# Mutating a nanobody against the sporulation protein YqfC

The target, YqfC from Halolactibacillus miurensis (possibly a single domain of it): MKPSMSKLTEMTQLINQVNINLVGDHLMVISRYEQLLMLSQSQIKVQLQHKYVTIHGEDLVVNILTVERLEVTGTIEAIRFEGR

The starting nanobody: QVQLQESGGGLVQPGGSLRLSCAASGSISEILFAGWYRQAPGKQREQVATIDFLDRPNYADSVKGRFTISRDNAKNTVYLQMNSLKPEDTAVYYCNALYRGLGGRNSDSWGQGTQVTVSS

A model of the two together, with the target as the first chain:
Amino acid sequence: MKPSMSKLTEMTQLINQVNINLVGDHLMVISRYEQLLMLSQSQIKVQLQHKYVTIHGEDLVVNILTVERLEVTGTIEAIRFEGR
Amino acid sequence: QVQLQESGGGLVQPGGSLRLSCAASGSISEILFAGWYRQAPGKQREQVATIDFLDRPNYADSVKGRFTISRDNAKNTVYLQMNSLKPEDTAVYYCNALYRGLGGRNSDSWGQGTQVTVSS
């Protein structure tokens, strides 16, 4: 039988979170983000629903920026989530 | 290839206003993301205001209610209206923009900076 309604609600909330996919340390694809906040070659900040994430690296470039997809290339060194 | 030129900086008394402009020149199809950053002597460069391709602004807490970012996509120009200026706003202000160039690749560029000095 299917999960309970409470369990299904929890699963729906999890799959609607930001999704970050790394391909090695040179390509990052972010989906379900709210807004790009800052861009530099060493840092990129992205607003999520209730926190933001900072990507640290070198030679960072935003290759794609659409409502559904943010694509970063460069040397990705760290990803830090911080609350708001 | 793409060059950003800031203008509008200068010396102003506390409580005054300035309007910064950042004009992009070169082969640009559109600006996708742009912002103003500032750096005071001995400090790290900090974000002041950004605007995305949906015209959604974001501001540092220290400037909310006093500064307004906007853009004119037809002129490839980004503006920062700075009101109620304080001595703490003294810094070199830099423009940054992410743009789509010829060939469809995204790229970003920084301007050379414009000095804003707020002194009593």
């Amino acid at each position: 039988m299917k999960p309970s309604m409470s369990k299904l609600t929890e699963m729906t909330q999890l799959i609607n979170q930001v999704n970050i996919n790394l391909v090695g340390d040179h390509l990052m694809v972010i989906s379900r983000y709210e807004q790009l906040l800052m861009l530099s070659q060493s840092q990129i900040k992205v607003q999520l629903q209730h926190k933001y994430v900072t990507i640290h690296g070198e030679d960072l470039v935003v290759n794609i920026l659409t409502v559904e997809r943010l694509e970063v290339t460069g040397t990705i060194e760290a990803i830090r989530f911080e609350g708001r | 290839q793409v060059q950003l030129q800031e203008s509008g900086g200068g010396l102003v008394q506390p409580g005054g206003s300035l309007r910064l402009s950042c004009a992009a020149s070169g082969s640009i199809s559109e600006i996708l993301f742009a912002g103003w950053y500032r750096q005071a002597p001995g400090k790290q460069r900090e974000q002041v205001a950004t605007i995305d391709f949906l015209d959604r602004p974001n501001y540092a807490d220290s400037v909310k209610g006093r500064f307004t970012i906007s853009r004119d996509n037809a002129k490839n120009t980004v503006y920062l209206q700075m009101n109620s200026l304080k001595p703490e706003d003294t810094a070199v202000y830099y423009c940054n923009a992410l743009y789509r160039g010829l060939g469809g690749r995204n790229s970003d560029s920084w301007g050379q900076g414009t000095q804003v000095t707020v002194s009593s």

The site lay mostly along two stretches of YqfC strand, Glu34 to Leu39 and Val62 to Thr66, with adjoining loop residues such as Ser40 and Val67. All structures and binding outcomes here are computed, and none was measured in an assay. Each design changed one residue in the parent, the best design up to that point. Numbering runs sequentially along each chain and follows no antibody scheme.

## Phenylalanine in place of Leu98

With phenylalanine at this CDR3 position, the nanobody was predicted to bind more weakly. Leucine had rested against the target's Leu39, Val62 and Leu65, and the ring traded Leu65 for Ser40. The pose shifted and contacts changed elsewhere, suggesting an awkward fit.

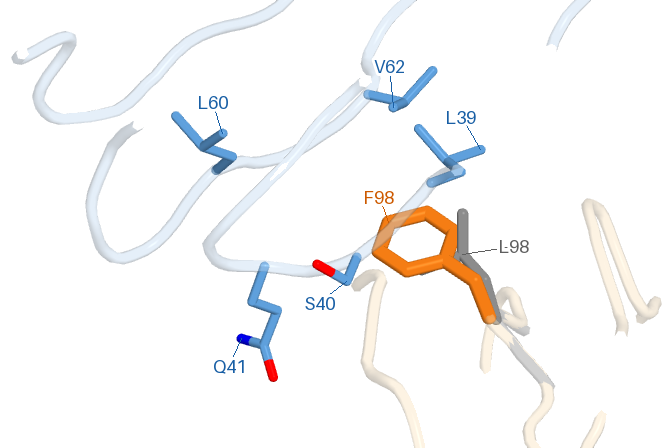
Leu98 (gray, overlaid on the new pose) and Phe98 (orange) with target residues (blue), including Leu39, Ser40 and Val62. In every panel, a dashed line is a polar contact in that particular model; the text counts only contacts that most of the models share.

## Proline in place of Asp52

Proline in CDR2 scored far below the parent. Asp52 had only grazed the target's Gln35, yet the mutant could not be placed with confidence. Proline's rigid backbone may have distorted the loop.

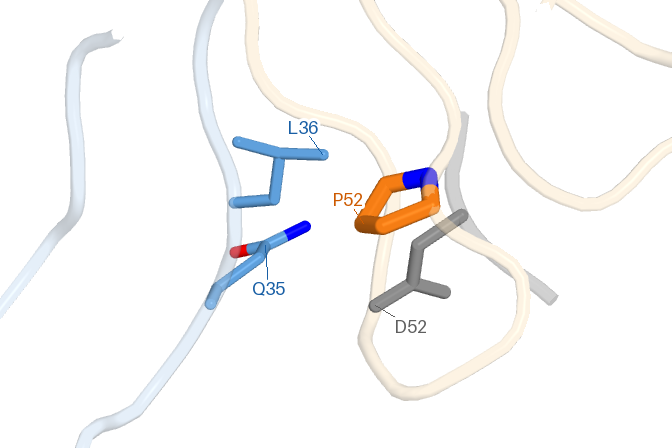
Asp52 to proline, overlaid on the parent's pose near target Gln35 and Leu36.

## Tyrosine in place of Leu54

Predicted affinity decreased with tyrosine at this CDR2 position. It sat against the target's Val67, which leucine had only brushed, but the nanobody's Phe53 lost Leu65, Thr66 and Val67. The new ring apparently displaced a more useful neighbor.

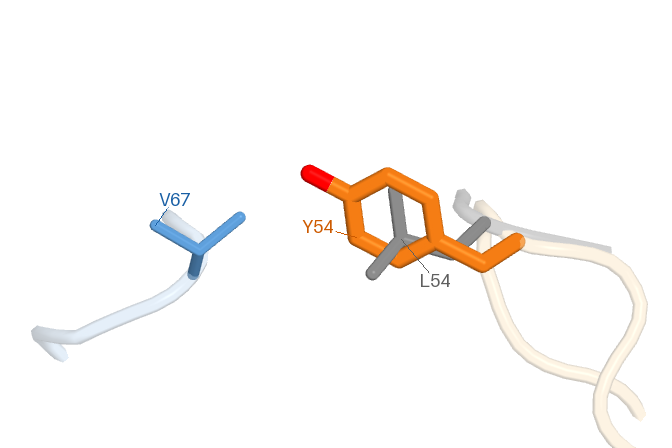
Leu54 to tyrosine beside target Val67.

## Threonine in place of Leu32

The calculation favored threonine in CDR1, and this design became the parent. Both side chains made only marginal contact with the target's Leu65, so the benefit was probably indirect. The nanobody's Asn106 gained a backbone-to-backbone hydrogen bond with target Asn63.

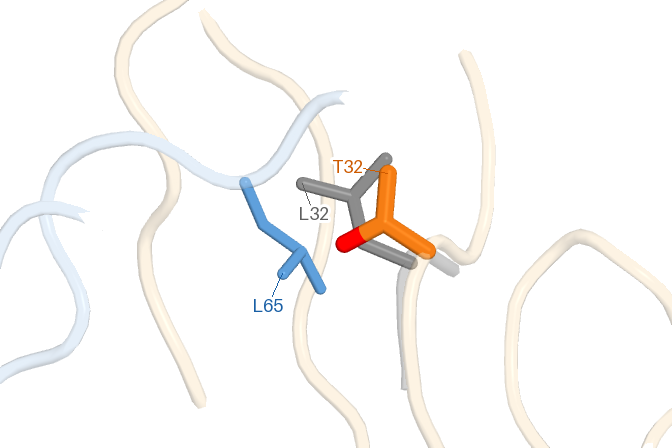
Leu32 to threonine near target Leu65.

## Threonine in place of Asn58

The Thr58 design was predicted to bind more weakly. Asparagine had lain against the target's Leu37 from CDR2, whereas threonine merely skimmed Leu37 and Gln35, perhaps for lack of reach.

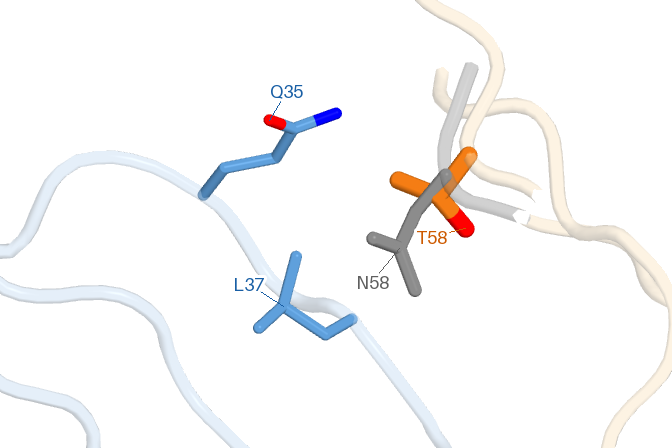
Asn58 to threonine with target Gln35 and Leu37.

## Threonine in place of Pro57

Threonine here in CDR2 scored about level with the parent and was not kept. Its backbone hydrogen-bonded to the target's Gln35, which proline had hardly contacted, but the nanobody's Arg56 lost its own backbone bond to Gln35. The changes may have cancelled out.

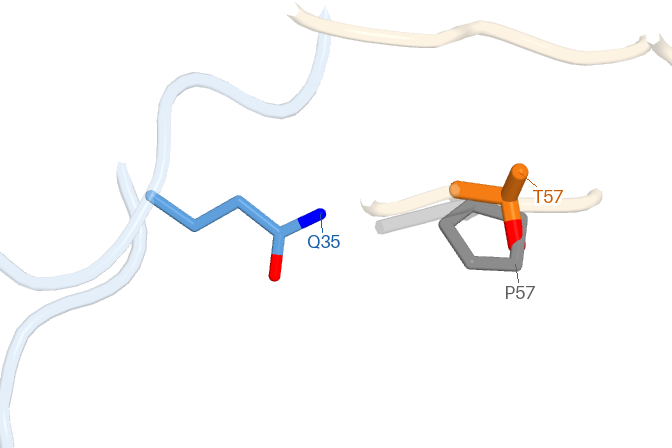
Pro57 to threonine beside target Gln35.

## Asparagine in place of Arg56

Predicted affinity fell sharply with asparagine at this CDR2 position. Arginine had hydrogen-bonded to the backbone of target Glu34, leaned on Gln35 and bonded to it through its own backbone. The mutant had no reliable placement, possibly because asparagine was too short to maintain that arrangement.

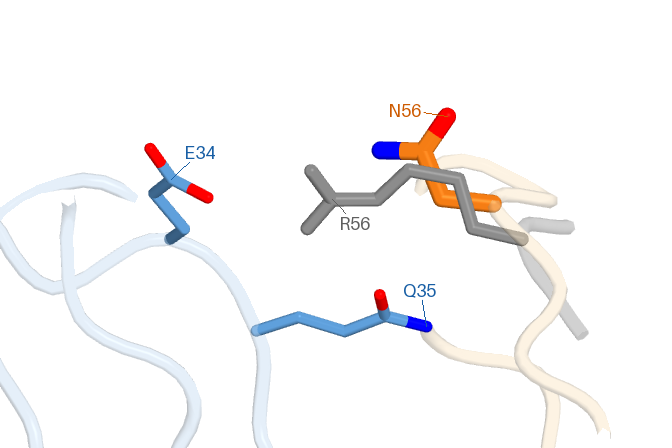
Arg56 to asparagine with target Glu34 and Gln35.

## Leucine in place of Asp108

The Leu108 design was predicted to bind more tightly and became the parent, keeping Thr32. In the previous parent, this CDR3 aspartate had scarcely reached the target's Leu39. Leucine settled against Leu39 and Ser40, plausibly a better match for a greasy neighbor than a charge.

The nanobody's Pro57, Asn96 and Asn106 also gained hydrogen bonds, although Asn106 lost its backbone-to-backbone bond and Leu98 let go of target Leu65.

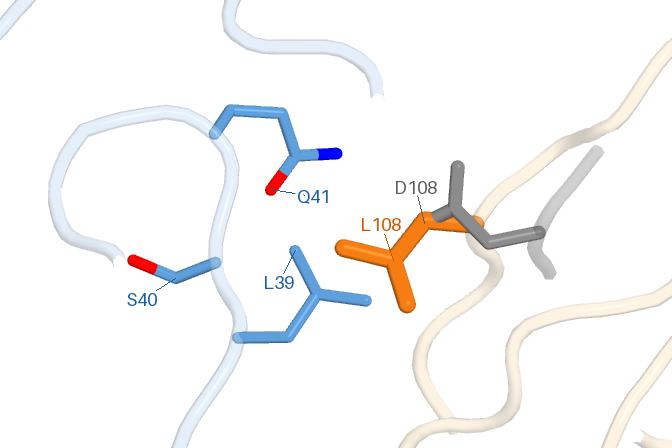
Asp108 to leucine with target Leu39, Ser40 and Gln41.

## Glutamine in place of Phe33

Glutamine in CDR1 was strongly disfavored by the calculation. The phenyl ring had spanned the target's Leu36, Leu37, Met38 and Leu39. Glutamine kept only Leu36, and a new hydrogen bond to its backbone seemed poor compensation for the lost hydrophobic cover.

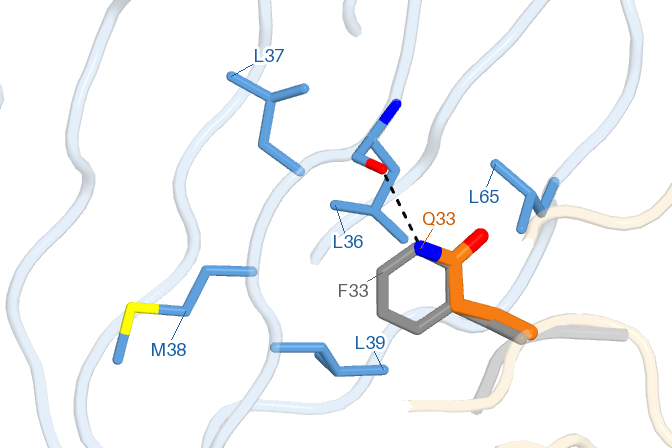
Phe33 to glutamine with target Leu36 through Leu39 and Leu65.

## Tyrosine in place of Asn96

Tyrosine at the base of CDR3 scored far below the parent. It touched the target's Leu39 but gave up asparagine's hydrogen bond to that residue's backbone. The nanobody's Phe33 also lost target Met38 amid other rearrangements, so crowding may have added to the cost.

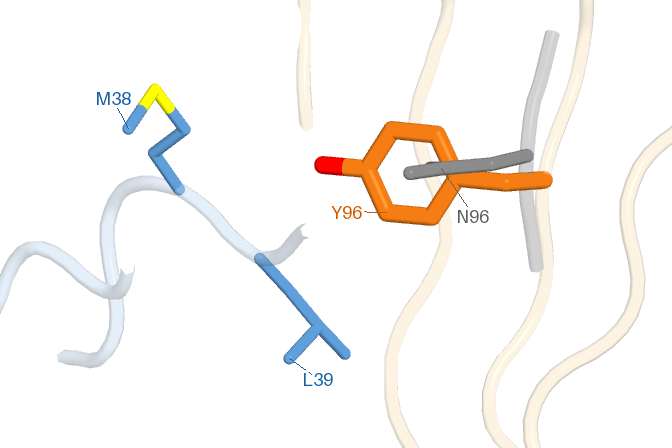
Asn96 to tyrosine with target Met38 and Leu39.

## Phenylalanine in place of Leu98, with Thr32 and Leu108 present

In this parent, phenylalanine again lowered predicted affinity. It kept leucine's contacts with target Leu39 and Val62 and added Leu65, but the nanobody's Asn106 lost its hydrogen bond to the Val62 backbone. The extra bulk may have disturbed neighboring residues.

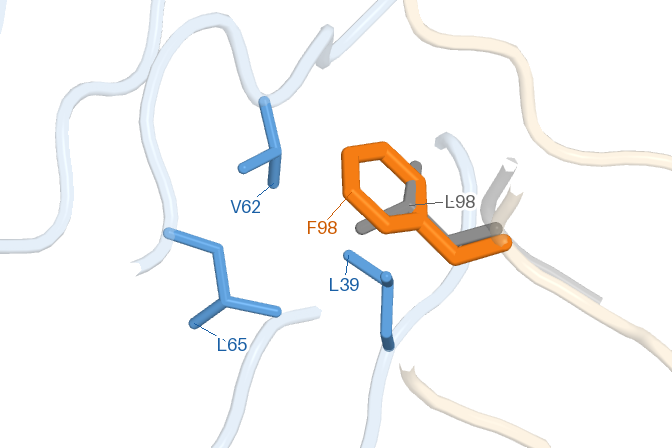
Leu98 to phenylalanine with target Leu39, Val62 and Leu65.

## Proline in place of Leu54

The Pro54 design was predicted to bind much more weakly. Leucine's faint contact with target Val67 vanished, and the nanobody's Phe53 lost target Leu65, among other changes. As with tyrosine, the harm may have come through unsettling Phe53.

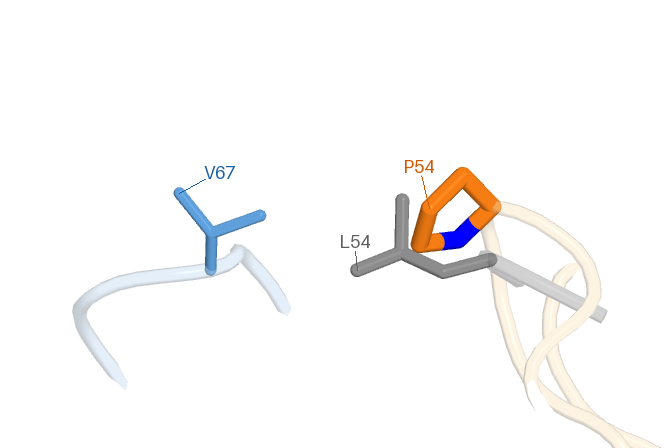
Leu54 to proline near target Val67.

## Glutamine in place of Asn106

Glutamine in CDR3 left predicted affinity about unchanged, so the parent stayed. Asparagine had hydrogen-bonded to the backbone of target Val62 and Asn63, while glutamine simply rested against both. Those bonds appeared to be replaceable.

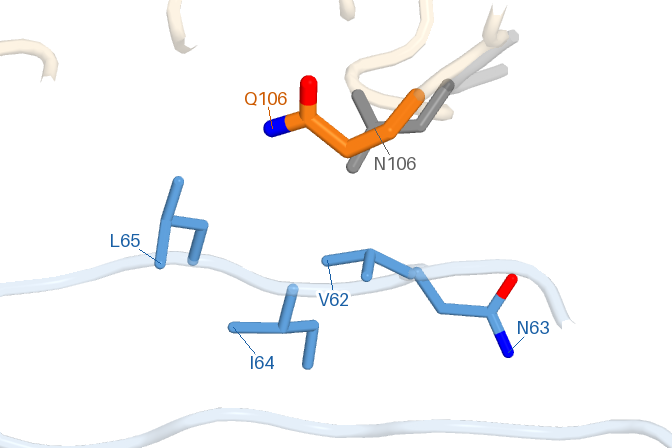
Asn106 to glutamine with target Val62 through Leu65.

## Glutamate in place of Phe33

Predicted affinity dropped steeply with glutamate at position 33, and the calculation found no convincing arrangement of the complex. A charge was probably ill suited to the hydrophobic stretch from target Leu36 to Leu39 that the ring had covered.

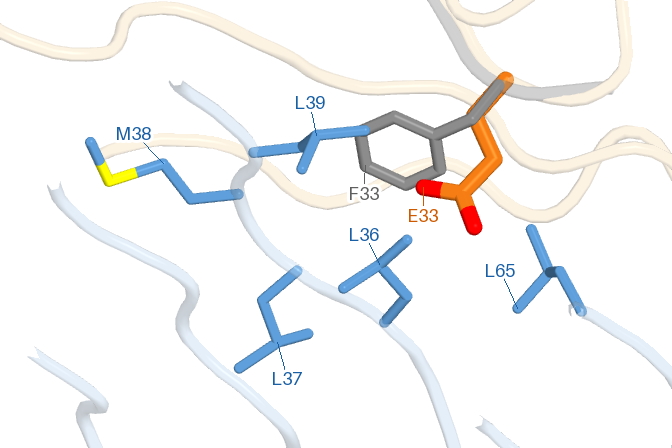
Phe33 to glutamate, overlaid on the parent's pose with target Leu36 through Leu39 and Leu65.

## Isoleucine in place of Leu98

Isoleucine scored far below the parent. It met the same target residues as leucine, Leu39 and Val62, so its own contacts did not explain the drop. Elsewhere, the nanobody's Leu108 lost target Ser40, and Pro57 and Trp110 lost hydrogen bonds. Branching nearer the backbone may have altered how CDR3 sat.

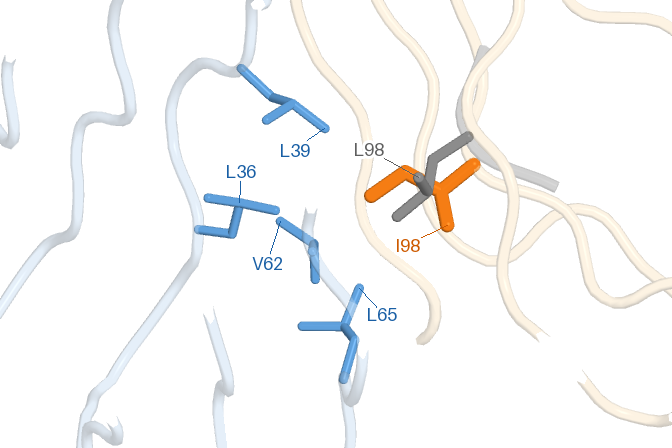
Leu98 to isoleucine with target Leu36, Leu39, Val62 and Leu65.

## Leucine in place of Asn106

Predicted affinity increased with leucine, which joined Thr32 and Leu108 in the new parent. It exchanged asparagine's hydrogen bonds and contact with target Asn63 for contacts with Val62 and Ile64. Since polar glutamine had made little difference, hydrophobic packing was the likely advantage.

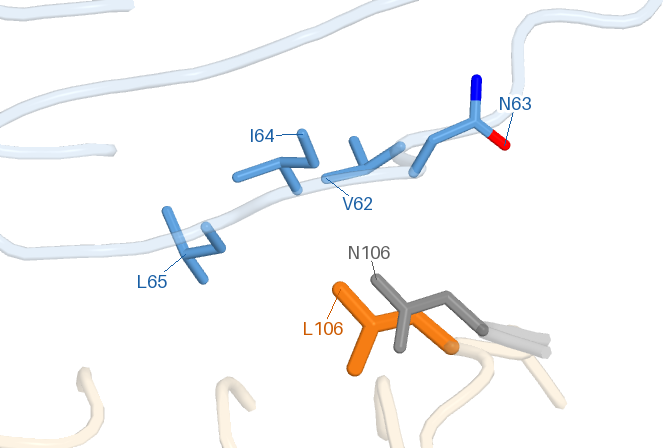
Asn106 to leucine with target Val62 through Leu65.

## Leucine in place of Phe33

The Leu33 design was predicted to bind more weakly. It held the target's Leu36 and Met38 but lost Leu37 and Leu39. The penalty was milder than for glutamine or glutamate in the earlier parent, suggesting that both hydrophobicity and breadth mattered.

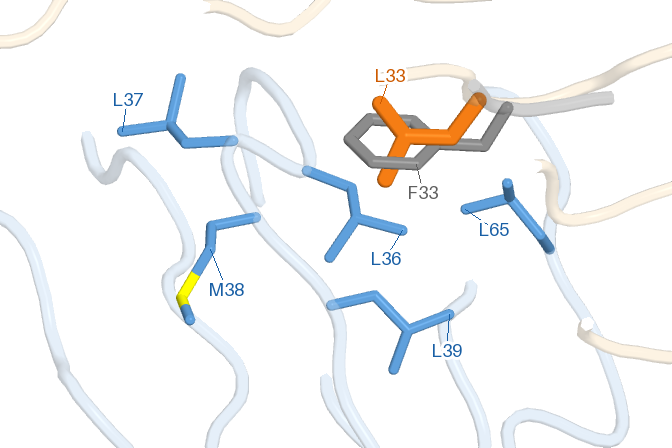
Phe33 to leucine with target Leu36 through Leu39 and Leu65.

## Threonine in place of Pro57, with Leu106 and Leu108 present

Threonine again scored about the same as its parent and was left behind. This time both proline and threonine made a backbone hydrogen bond to target Gln35. The nanobody's Arg56 once more lost its equivalent bond, at no evident cost.

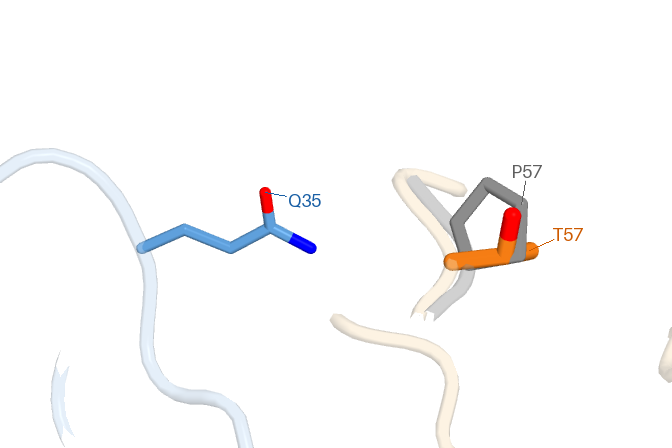
Pro57 to threonine next to target Gln35.

## Tyrosine in place of Leu102

The calculation was essentially indifferent to tyrosine at this CDR3 position, and the parent was retained. Neither side chain made lasting contact with YqfC, which probably explained the tie.

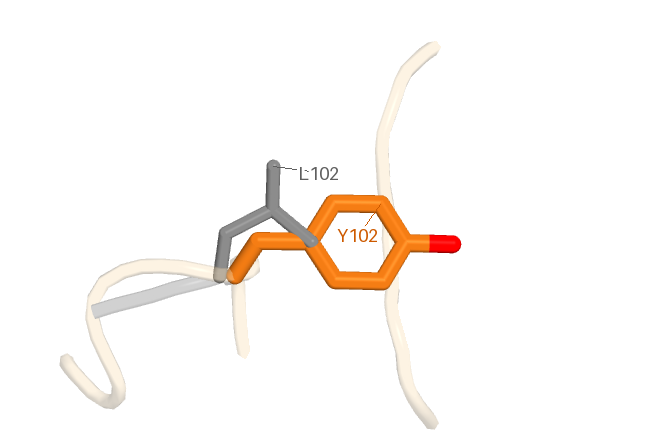
Leu102 to tyrosine, with no target residue near enough to be drawn.

## What the predictions favor on YqfC

The best design carried Thr32, Leu106 and Leu108. It was predicted to bind far more tightly than the starting nanobody, with a confidently modelled interface.

Its sequence: QVQLQESGGGLVQPGGSLRLSCAASGSISEITFAGWYRQAPGKQREQVATIDFLDRPNYADSVKGRFTISRDNAKNTVYLQMNSLKPEDTAVYYCNALYRGLGGRLSLSWGQGTQVTVSS

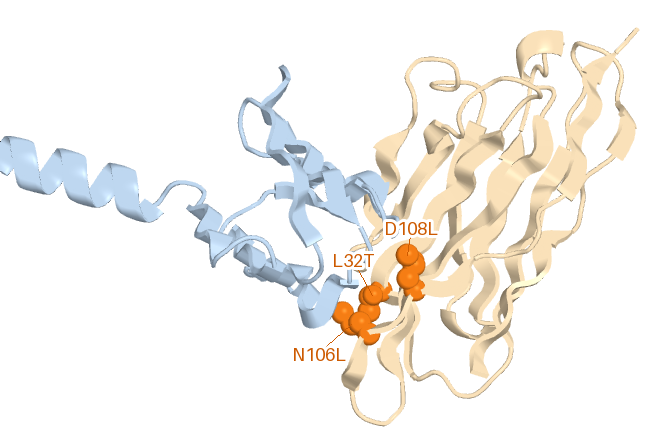
The final complex, with YqfC pale blue, the nanobody pale orange and the mutated side chains as orange spheres.

The predictions favored hydrophobic cover for the target's strands. On the nanobody, that meant a broad aromatic ring at 33 across target Leu36 to Leu39, with Phe53 undisturbed over target Leu65 to Val67. In CDR3, leucine was preferred at 98 against target Leu39 and Val62, at 106 against Val62 and Ile64, and at 108 against Leu39 and Ser40.

Polar side chains were favored at some sites on the target's backbone: the nanobody's long Arg56 reached Glu34, and its compact Asn96 reached Leu39. Framework Tyr37 and CDR2 Thr50 also bonded to the target's backbone, though neither was varied. On the nanobody, asparagine beat threonine at 58, threonine beat leucine at 32, and positions 57 and 102 tolerated the swaps tried.

The calculations argued against polar or charged residues at nanobody position 33, proline at 52 or 54, a shortened side chain at 56, isoleucine at 98, and aromatic rings at 54, 96 or 98.